Interviewer: A proline in a surface loop marks this site on the RlpA-like protein double-psi beta-barrel domain-containing protein from Agaricomycetes.

The target sequence is: MVFYLNQSVLPCLALSFGMVKALTGEATWYTPNGGLGACGAPLQNFEHIVALSSDQYAKGSTCGRRVQVYYKEKSVVATVGDLCPGCGPNSLDLTSSAFEKLTSLDDGRILVTWHYA

The starting minibinder, 67 residues long, is: VKRPKTKREREIARRVEENFDTAAIRRILARAYRGGPRSLSSIYSEADARRWVEQMEFVLAEREAAA

Predicted structure:
Amino acid sequence: MVFYLNQSVLPCLALSFGMVKALTGEATWYTPNGGLGACGAPLQNFEHIVALSSDQYAKGSTCGRRVQVYYKEKSVVATVGDLCPGCGPNSLDLTSSAFEKLTSLDDGRILVTWHYA
Amino acid sequence: VKRPKTKREREIARRVEENFDTAAIRRILARAYRGGPRSLSSIYSEADARRWVEQMEFVLAEREAAA
């Protein structure tokens, strides 16, 4: 069965997702250093915050929601607190503390799977 | 306030107009002024970060003039 070669990979990974829609995109990191996020709160680097691409940010409608982000055997939960102006579709910019739960900051840009939690 | 002139600048201005609420523009700009254009994201080149700041300033000014 060709399966759905793309779908067979998704079901293996999605077993832990349950009934949620999974998205695939790039994750990067940044250091807001106490600056205001687009959602209105000051953001510290130690908080697990995500800046969403503008289509997922949706003019603030997703502010405060949580995302679960997966990379290899690692995962992290982050809260939507910001907008990433230049991010591509479904791409995430994580605070450095959240990105470090997935991999080294030196990796810079990684391919992740994620969903709203 | 710089109007968009190039194709790249016009595309950035369109994305800001369509997808950014005014409060978010103000907050992002305030952060960029304090920390510089690269405080927006680790994925920006310096030149591209500058273009985003300029077009957010333009869209904000247009919205404030229309209010």

How do they meet?

Designer: Every structure and outcome here is a computed prediction, with nothing measured experimentally. The binder's Arg15, Phe20 and Trp52 gather around that proline, the target's Pro85, while its second helix runs along target residues 33 to 40.

Interviewer: The first trial changes the binder's asparagine 19 to histidine. What happens?

Designer: Predicted binding is far weaker. Asn19, at the end of the first helix, rests against the target's Ser54. With histidine, the binder has no reliable placement, so the cause is uncertain.

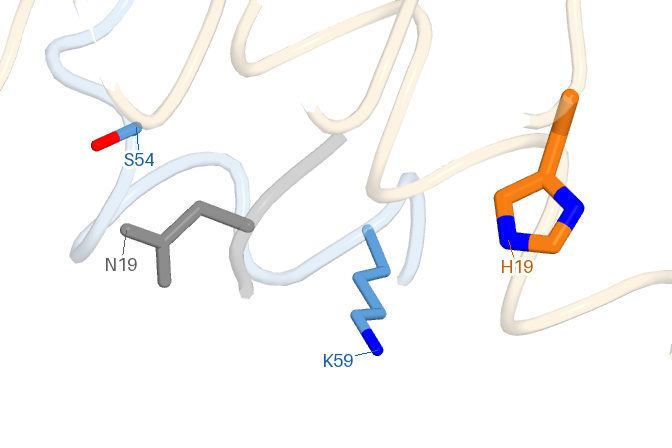
Asparagine 19 to histidine, with the old side chain gray, the new one orange, and target Ser54 and Lys59 blue. The close-ups each come from a single predicted structure, whose polar contacts are dashed; a bond that most other predictions lack is treated as absent in the text.

Interviewer: And asparagine 19 to tryptophan?

Designer: It scores far below the start. Again the Ser54 contact gives way to an uncertain complex. A rigid ring may fit poorly where the small amide sits.

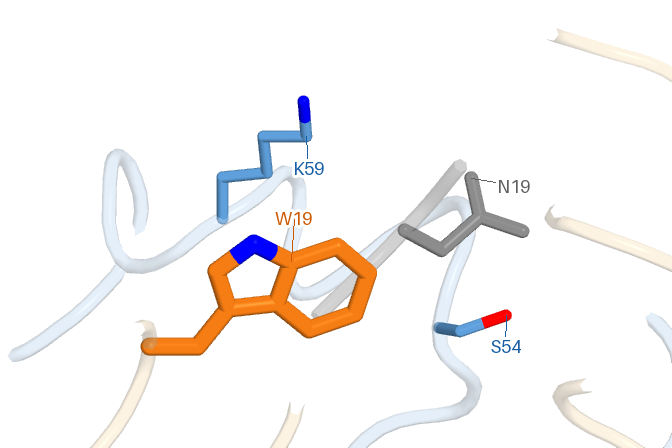
Asparagine 19 to tryptophan, beside target Ser54 and Lys59.

Interviewer: What about isoleucine 28 to valine with tyrosine 44 to phenylalanine?

Designer: The pair scores about level with the start, which remains the working design. The shorter valine loses the target's Leu83 and only grazes its Ala38. Phenylalanine, lacking a hydroxyl, gives up the hydrogen bond to the target's Gly86 backbone but lies against Pro85 and Gly86. The effects might offset each other.

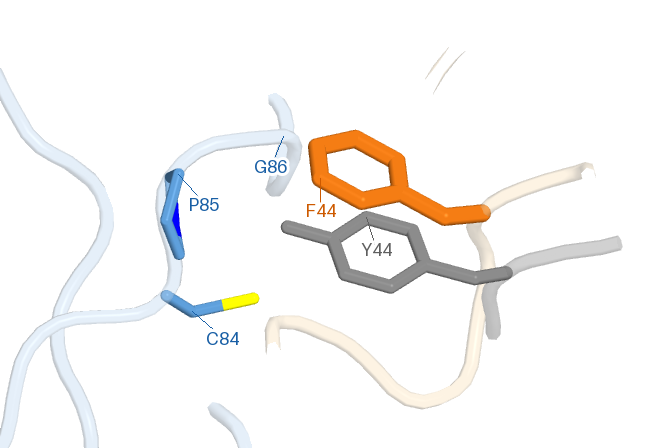
Tyrosine 44 to phenylalanine, near target Cys84, Pro85 and Gly86.

Interviewer: How does isoleucine 28 to methionine fare?

Designer: Predicted binding is stronger, and this becomes the working design. From the second helix, methionine keeps the contact with the target's Leu83 and also reaches Pro85. Its longer, flexible chain probably covers this nonpolar patch better. Elsewhere, the binder's Asn19 gains a backbone hydrogen bond with target Lys59, while its Arg34 loses one to target Asn33.

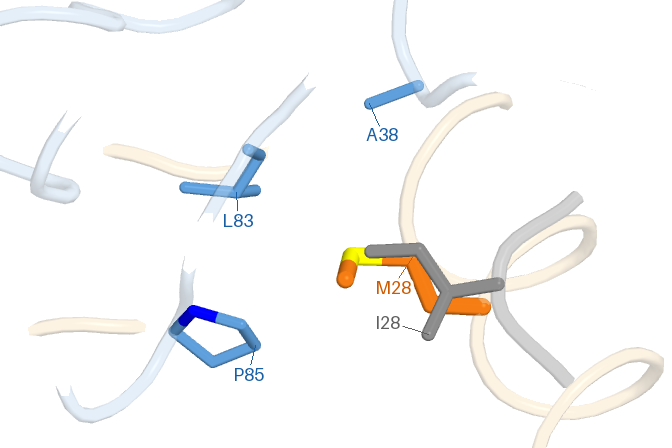
Isoleucine 28 to methionine, with target Ala38, Leu83 and Pro85.

Interviewer: What does arginine 27 to tryptophan do?

Designer: It scores far below the working design. The binder's Arg27 hydrogen bonds to the target's Ala38 backbone and touches Gly40, whereas tryptophan yields no dependable complex. A slender, flexible donor seems better suited to this glycine-rich stretch.

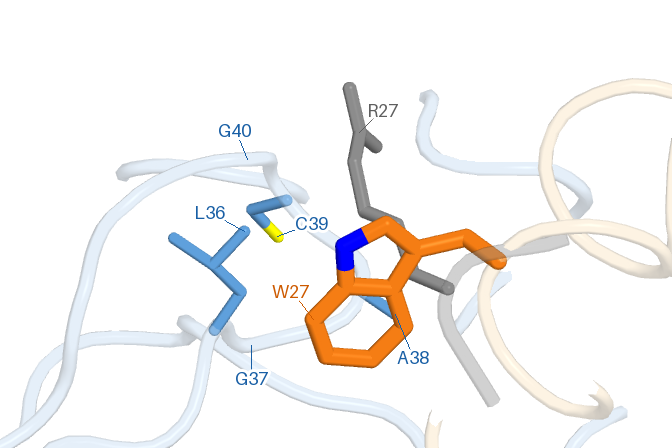
Arginine 27 to tryptophan, along target Leu36 through Gly40.

Interviewer: Suppose phenylalanine 20 to tyrosine comes with arginine 31 to methionine?

Designer: Predicted binding is much weaker, with no settled position for the binder. Tyrosine adds a hydroxyl to a ring that meets the target's Ser54, Leu83 and Pro85. Methionine cannot reproduce arginine's salt bridge to target Asp82 or its hydrogen bond to the Leu36 backbone. Either substitution could be responsible.

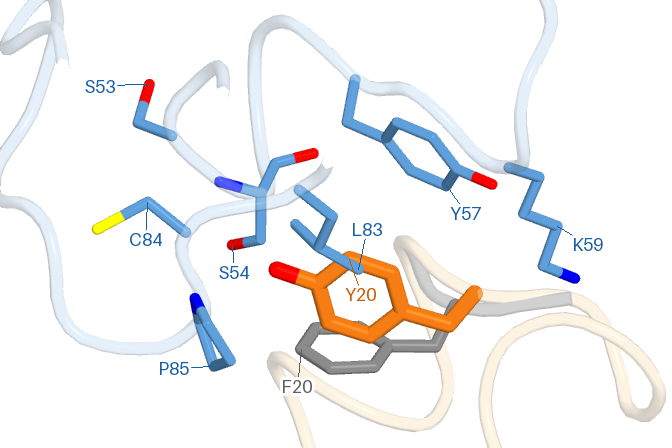
Phenylalanine 20 to tyrosine, among target Ser54, Tyr57, Leu83 and Pro85.

Interviewer: And aspartate 21 to glycine?

Designer: That falls far below the working design. In the loop between the first two helices, the binder's Asp21 hydrogen bonds to target Tyr57 and leans on Lys59. Glycine removes that side chain and may loosen the loop, and no clear binding arrangement emerges.

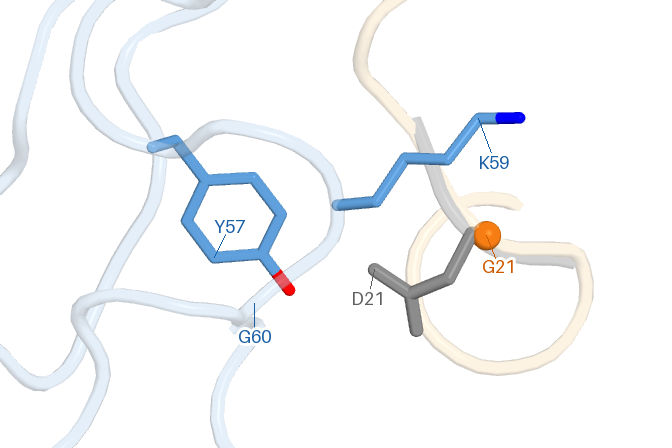
Aspartate 21 to glycine, near target Tyr57, Lys59 and Gly60.

Interviewer: What follows from methionine 28 to valine?

Designer: Far weaker predicted binding, without a trustworthy pose. Valine is probably too short to span the target's Leu83 and Pro85 as methionine does. The earlier valine variant differs only in carrying Phe44, which suggests that phenylalanine compensates there.

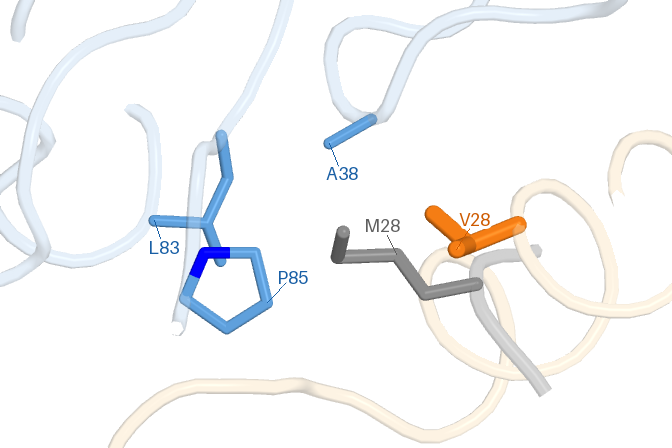
Methionine 28 to valine, with target Ala38, Leu83 and Pro85.

Interviewer: How about asparagine 19 to tyrosine plus phenylalanine 20 to methionine?

Designer: Together they score below the working design. Tyrosine keeps asparagine's contacts and adds the target's Asp55, so a ring can be accommodated at position 19, at least in this pairing. Methionine retains target Leu83 but loses Ser54 and Pro85. The binder's Ala24 and Met28 also lose some packing.

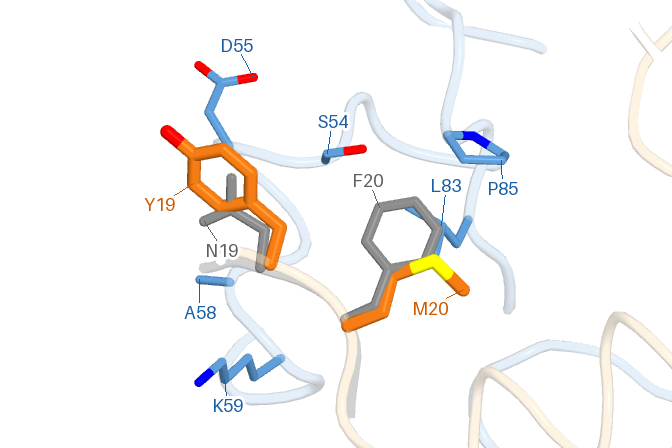
Asparagine 19 to tyrosine and phenylalanine 20 to methionine, with target Ser54, Asp55, Leu83 and Pro85.

Interviewer: What about aspartate 21 to tyrosine?

Designer: Predicted binding is far weaker, and the binder's placement becomes doubtful. Since glycine also fares badly, the likely preference is for a compact carboxylate that accepts a hydrogen bond from the target's Tyr57 beside its positive Lys59.

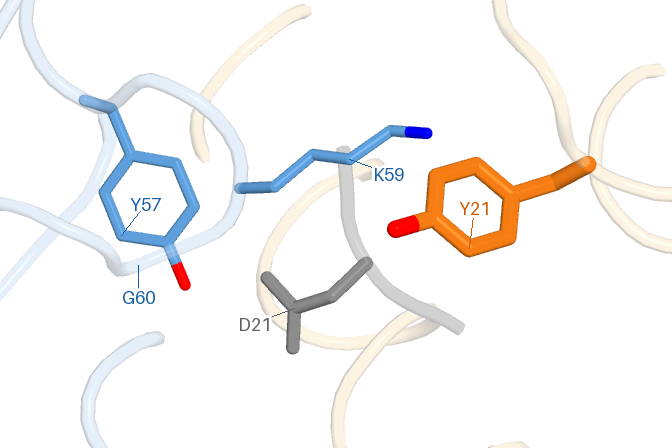
Aspartate 21 to tyrosine, near target Tyr57, Lys59 and Gly60.

Interviewer: And alanine 24 to tyrosine with arginine 27 to tryptophan?

Designer: This trial scores far below the working design, with no convincing complex. The binder's Ala24 tucks against target Ala38 and Tyr57, where tyrosine might be crowded. But tryptophan at 27 is already damaging alone, so tyrosine's share is unknown.

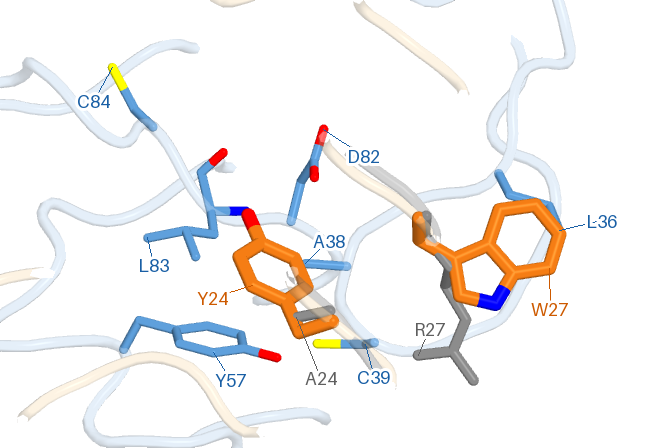
Alanine 24 to tyrosine and arginine 27 to tryptophan, around target Leu36, Ala38 and Tyr57.

Interviewer: What comes of glutamate 18 to tyrosine with tryptophan 52 to isoleucine?

Designer: Predicted binding is weaker. Tyrosine settles against the target's Lys59, which glutamate only brushes. In the third helix, isoleucine keeps target Pro85 but loses Gly86, perhaps for lack of a broad, flat face. The whole binder also shifts, and its Asn19 loses the backbone bond to target Lys59, so the cause is hard to assign.

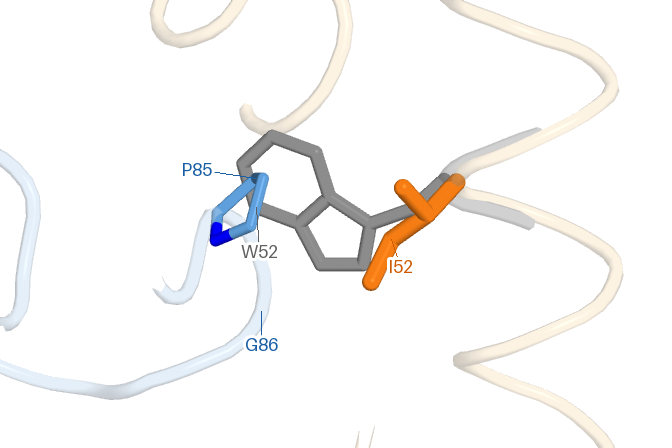
Tryptophan 52 to isoleucine, beside target Pro85 and Gly86.

Interviewer: How does phenylalanine 20 to leucine compare?

Designer: It scores far below the working design. Phenylalanine reaches from its loop across the target's Ser54, Leu83 and Pro85, while leucine leaves the docking unresolved. Being hydrophobic is apparently not enough here.

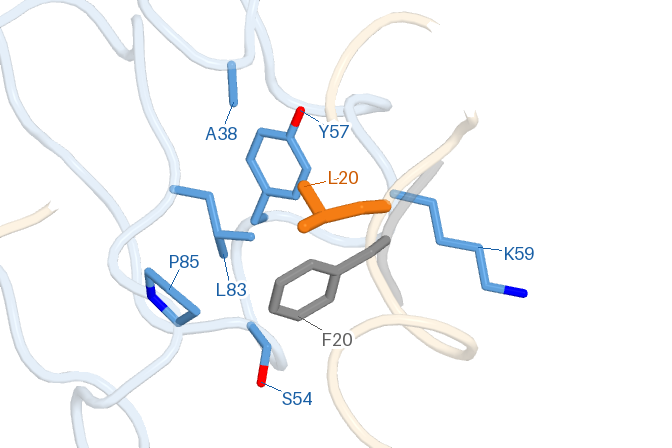
Phenylalanine 20 to leucine, among target Ser54, Leu83 and Pro85.

Interviewer: And alanine 24 to glycine?

Designer: Predicted binding is much weaker, with no reliable pose. Glycine removes the methyl group that meets the target's Ala38 and Tyr57, and it may also destabilize the second helix.

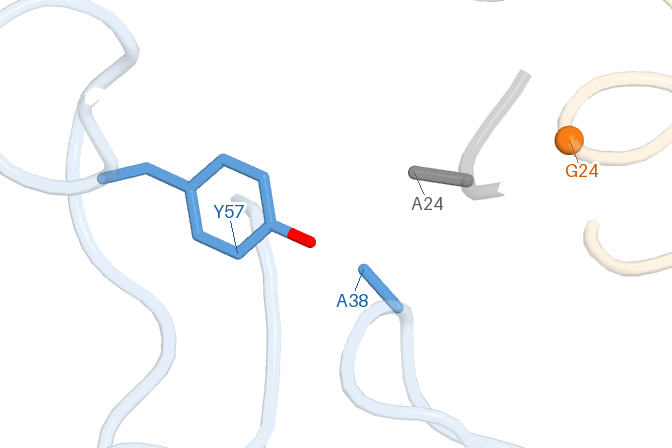
Alanine 24 to glycine, beside target Ala38 and Tyr57.

Interviewer: What does phenylalanine 20 to methionine do by itself?

Designer: It scores below the working design. Methionine again holds the target's Leu83 while losing Ser54 and Pro85, and a new contact between binder Ser41 and target Cys84 does not make up the difference. Its flexibility may let it stand in for the ring better than branched leucine can.

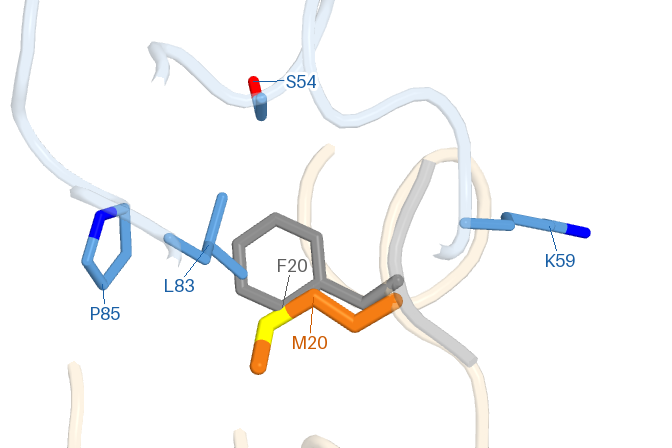
Phenylalanine 20 to methionine, among target Ser54, Leu83 and Pro85.

Interviewer: What about tyrosine 44 to methionine?

Designer: Predicted binding is far stronger, and the substitution joins the working design. In its loop, tyrosine touches the target's Pro85 and Gly86 and hydrogen bonds to the Gly86 backbone, whereas methionine simply rests on Gly86. The contacts don't explain the gain, though a flexible, nonpolar chain may fit more easily.

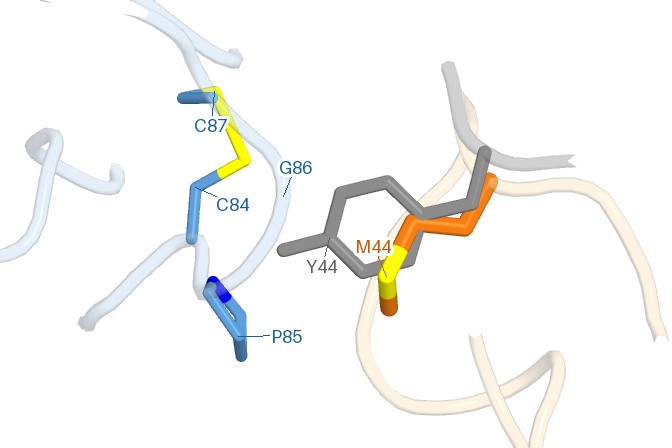
Tyrosine 44 to methionine, along target Cys84 through Cys87.

Interviewer: And arginine 15 to glutamate with glycine 35 to arginine?

Designer: The pair scores above the working design, and both are kept. In the first helix, position 15 trades a hydrogen bond to the target's Cys87 backbone for one to Ser54. In the second, arginine bonds to the backbone of target Pro32 and Asn33, where glycine has no lasting contact. The binder's Met44 also moves from target Gly86 to Pro85. Neither substitution can take the credit alone.

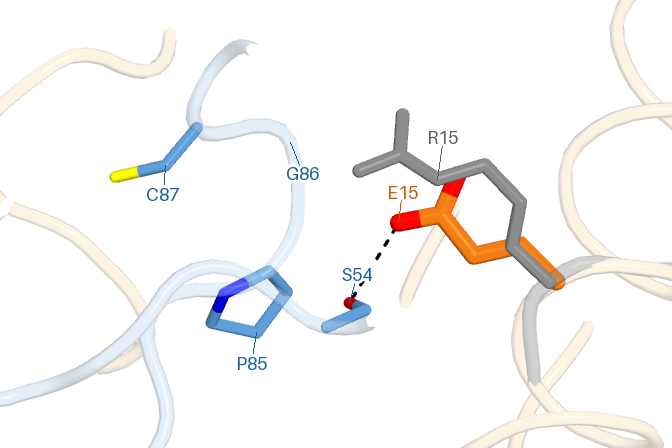
Arginine 15 to glutamate, with target Ser54 and Pro85 through Cys87.

Interviewer: How does arginine 31 to aspartate fare?

Designer: Predicted binding is far weaker, and the complex is poorly defined. Arginine pairs with the target's Asp82 and bonds to the Leu36 backbone. Aspartate is shorter and negative, so it probably replaces attraction with repulsion.

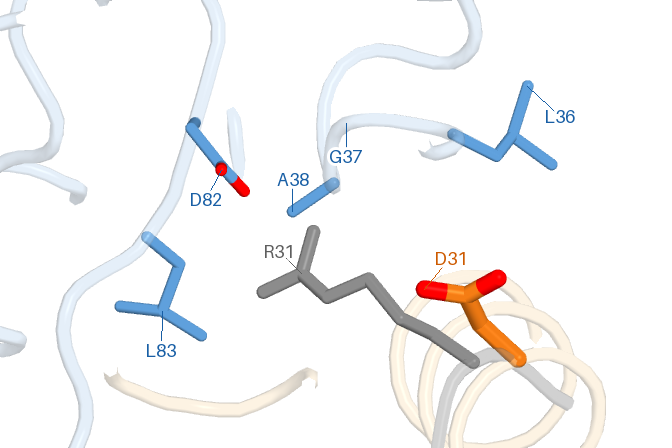
Arginine 31 to aspartate, near target Leu36 and Asp82.

Interviewer: And tryptophan 52 to tyrosine?

Designer: Predicted binding is essentially unchanged, so tryptophan stays. Tyrosine covers the same target residues, Pro85 and Gly86, and adds a hydrogen bond to the Gly86 backbone without evident benefit. Either aromatic face seems to serve.

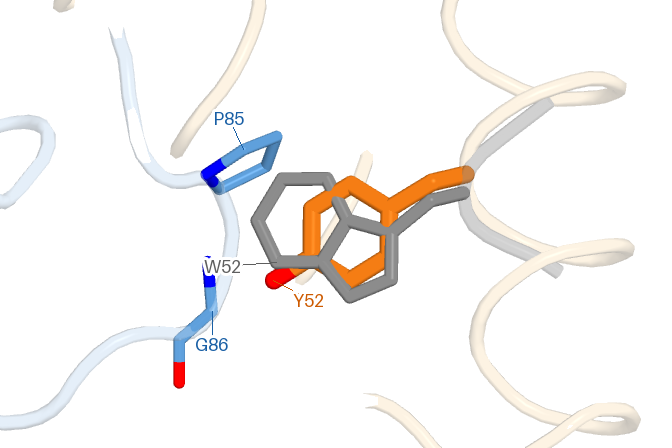
Tryptophan 52 to tyrosine, beside target Pro85 and Gly86.

Interviewer: Which design is best overall?

Designer: The one carrying Glu15, Met28, Arg35 and Met44, which scores far above the start and has a confidently predicted interface.

Its sequence is: VKRPKTKREREIAREVEENFDTAAIRRMLARAYRRGPRSLSSIMSEADARRWVEQMEFVLAEREAAA

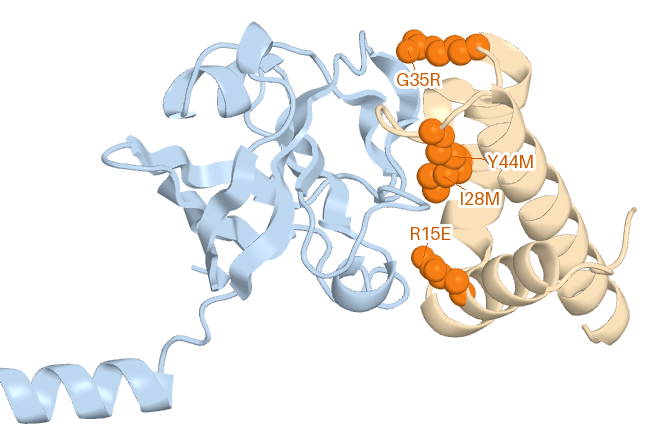
The final complex, with the target pale blue, the binder pale orange, and side chains that differ from the start as orange spheres.

Interviewer: So what does this target want from a binder?

Designer: The predictions favor nonpolar cover over the target's Leu83, Pro85 and Gly86, supplied by phenylalanine at binder position 20, methionines at 28 and 44, and an aromatic ring at 52. Alanine suits position 24, against the target's Ala38 and Tyr57.

Around that core, they favor polar partners: binder Asn19 by target Ser54, binder Asp21 for target Tyr57, binder Arg27 for the target's Ala38 backbone, and binder Arg31 for target Asp82. The binder's Glu15 and Arg35 are supported only as a pair.

In the binder, they argue against glycine at 21 or 24, leucine or methionine at 20, histidine or tryptophan at 19, tyrosine at 21, tryptophan at 27, valine alone at 28, and a negative charge at 31.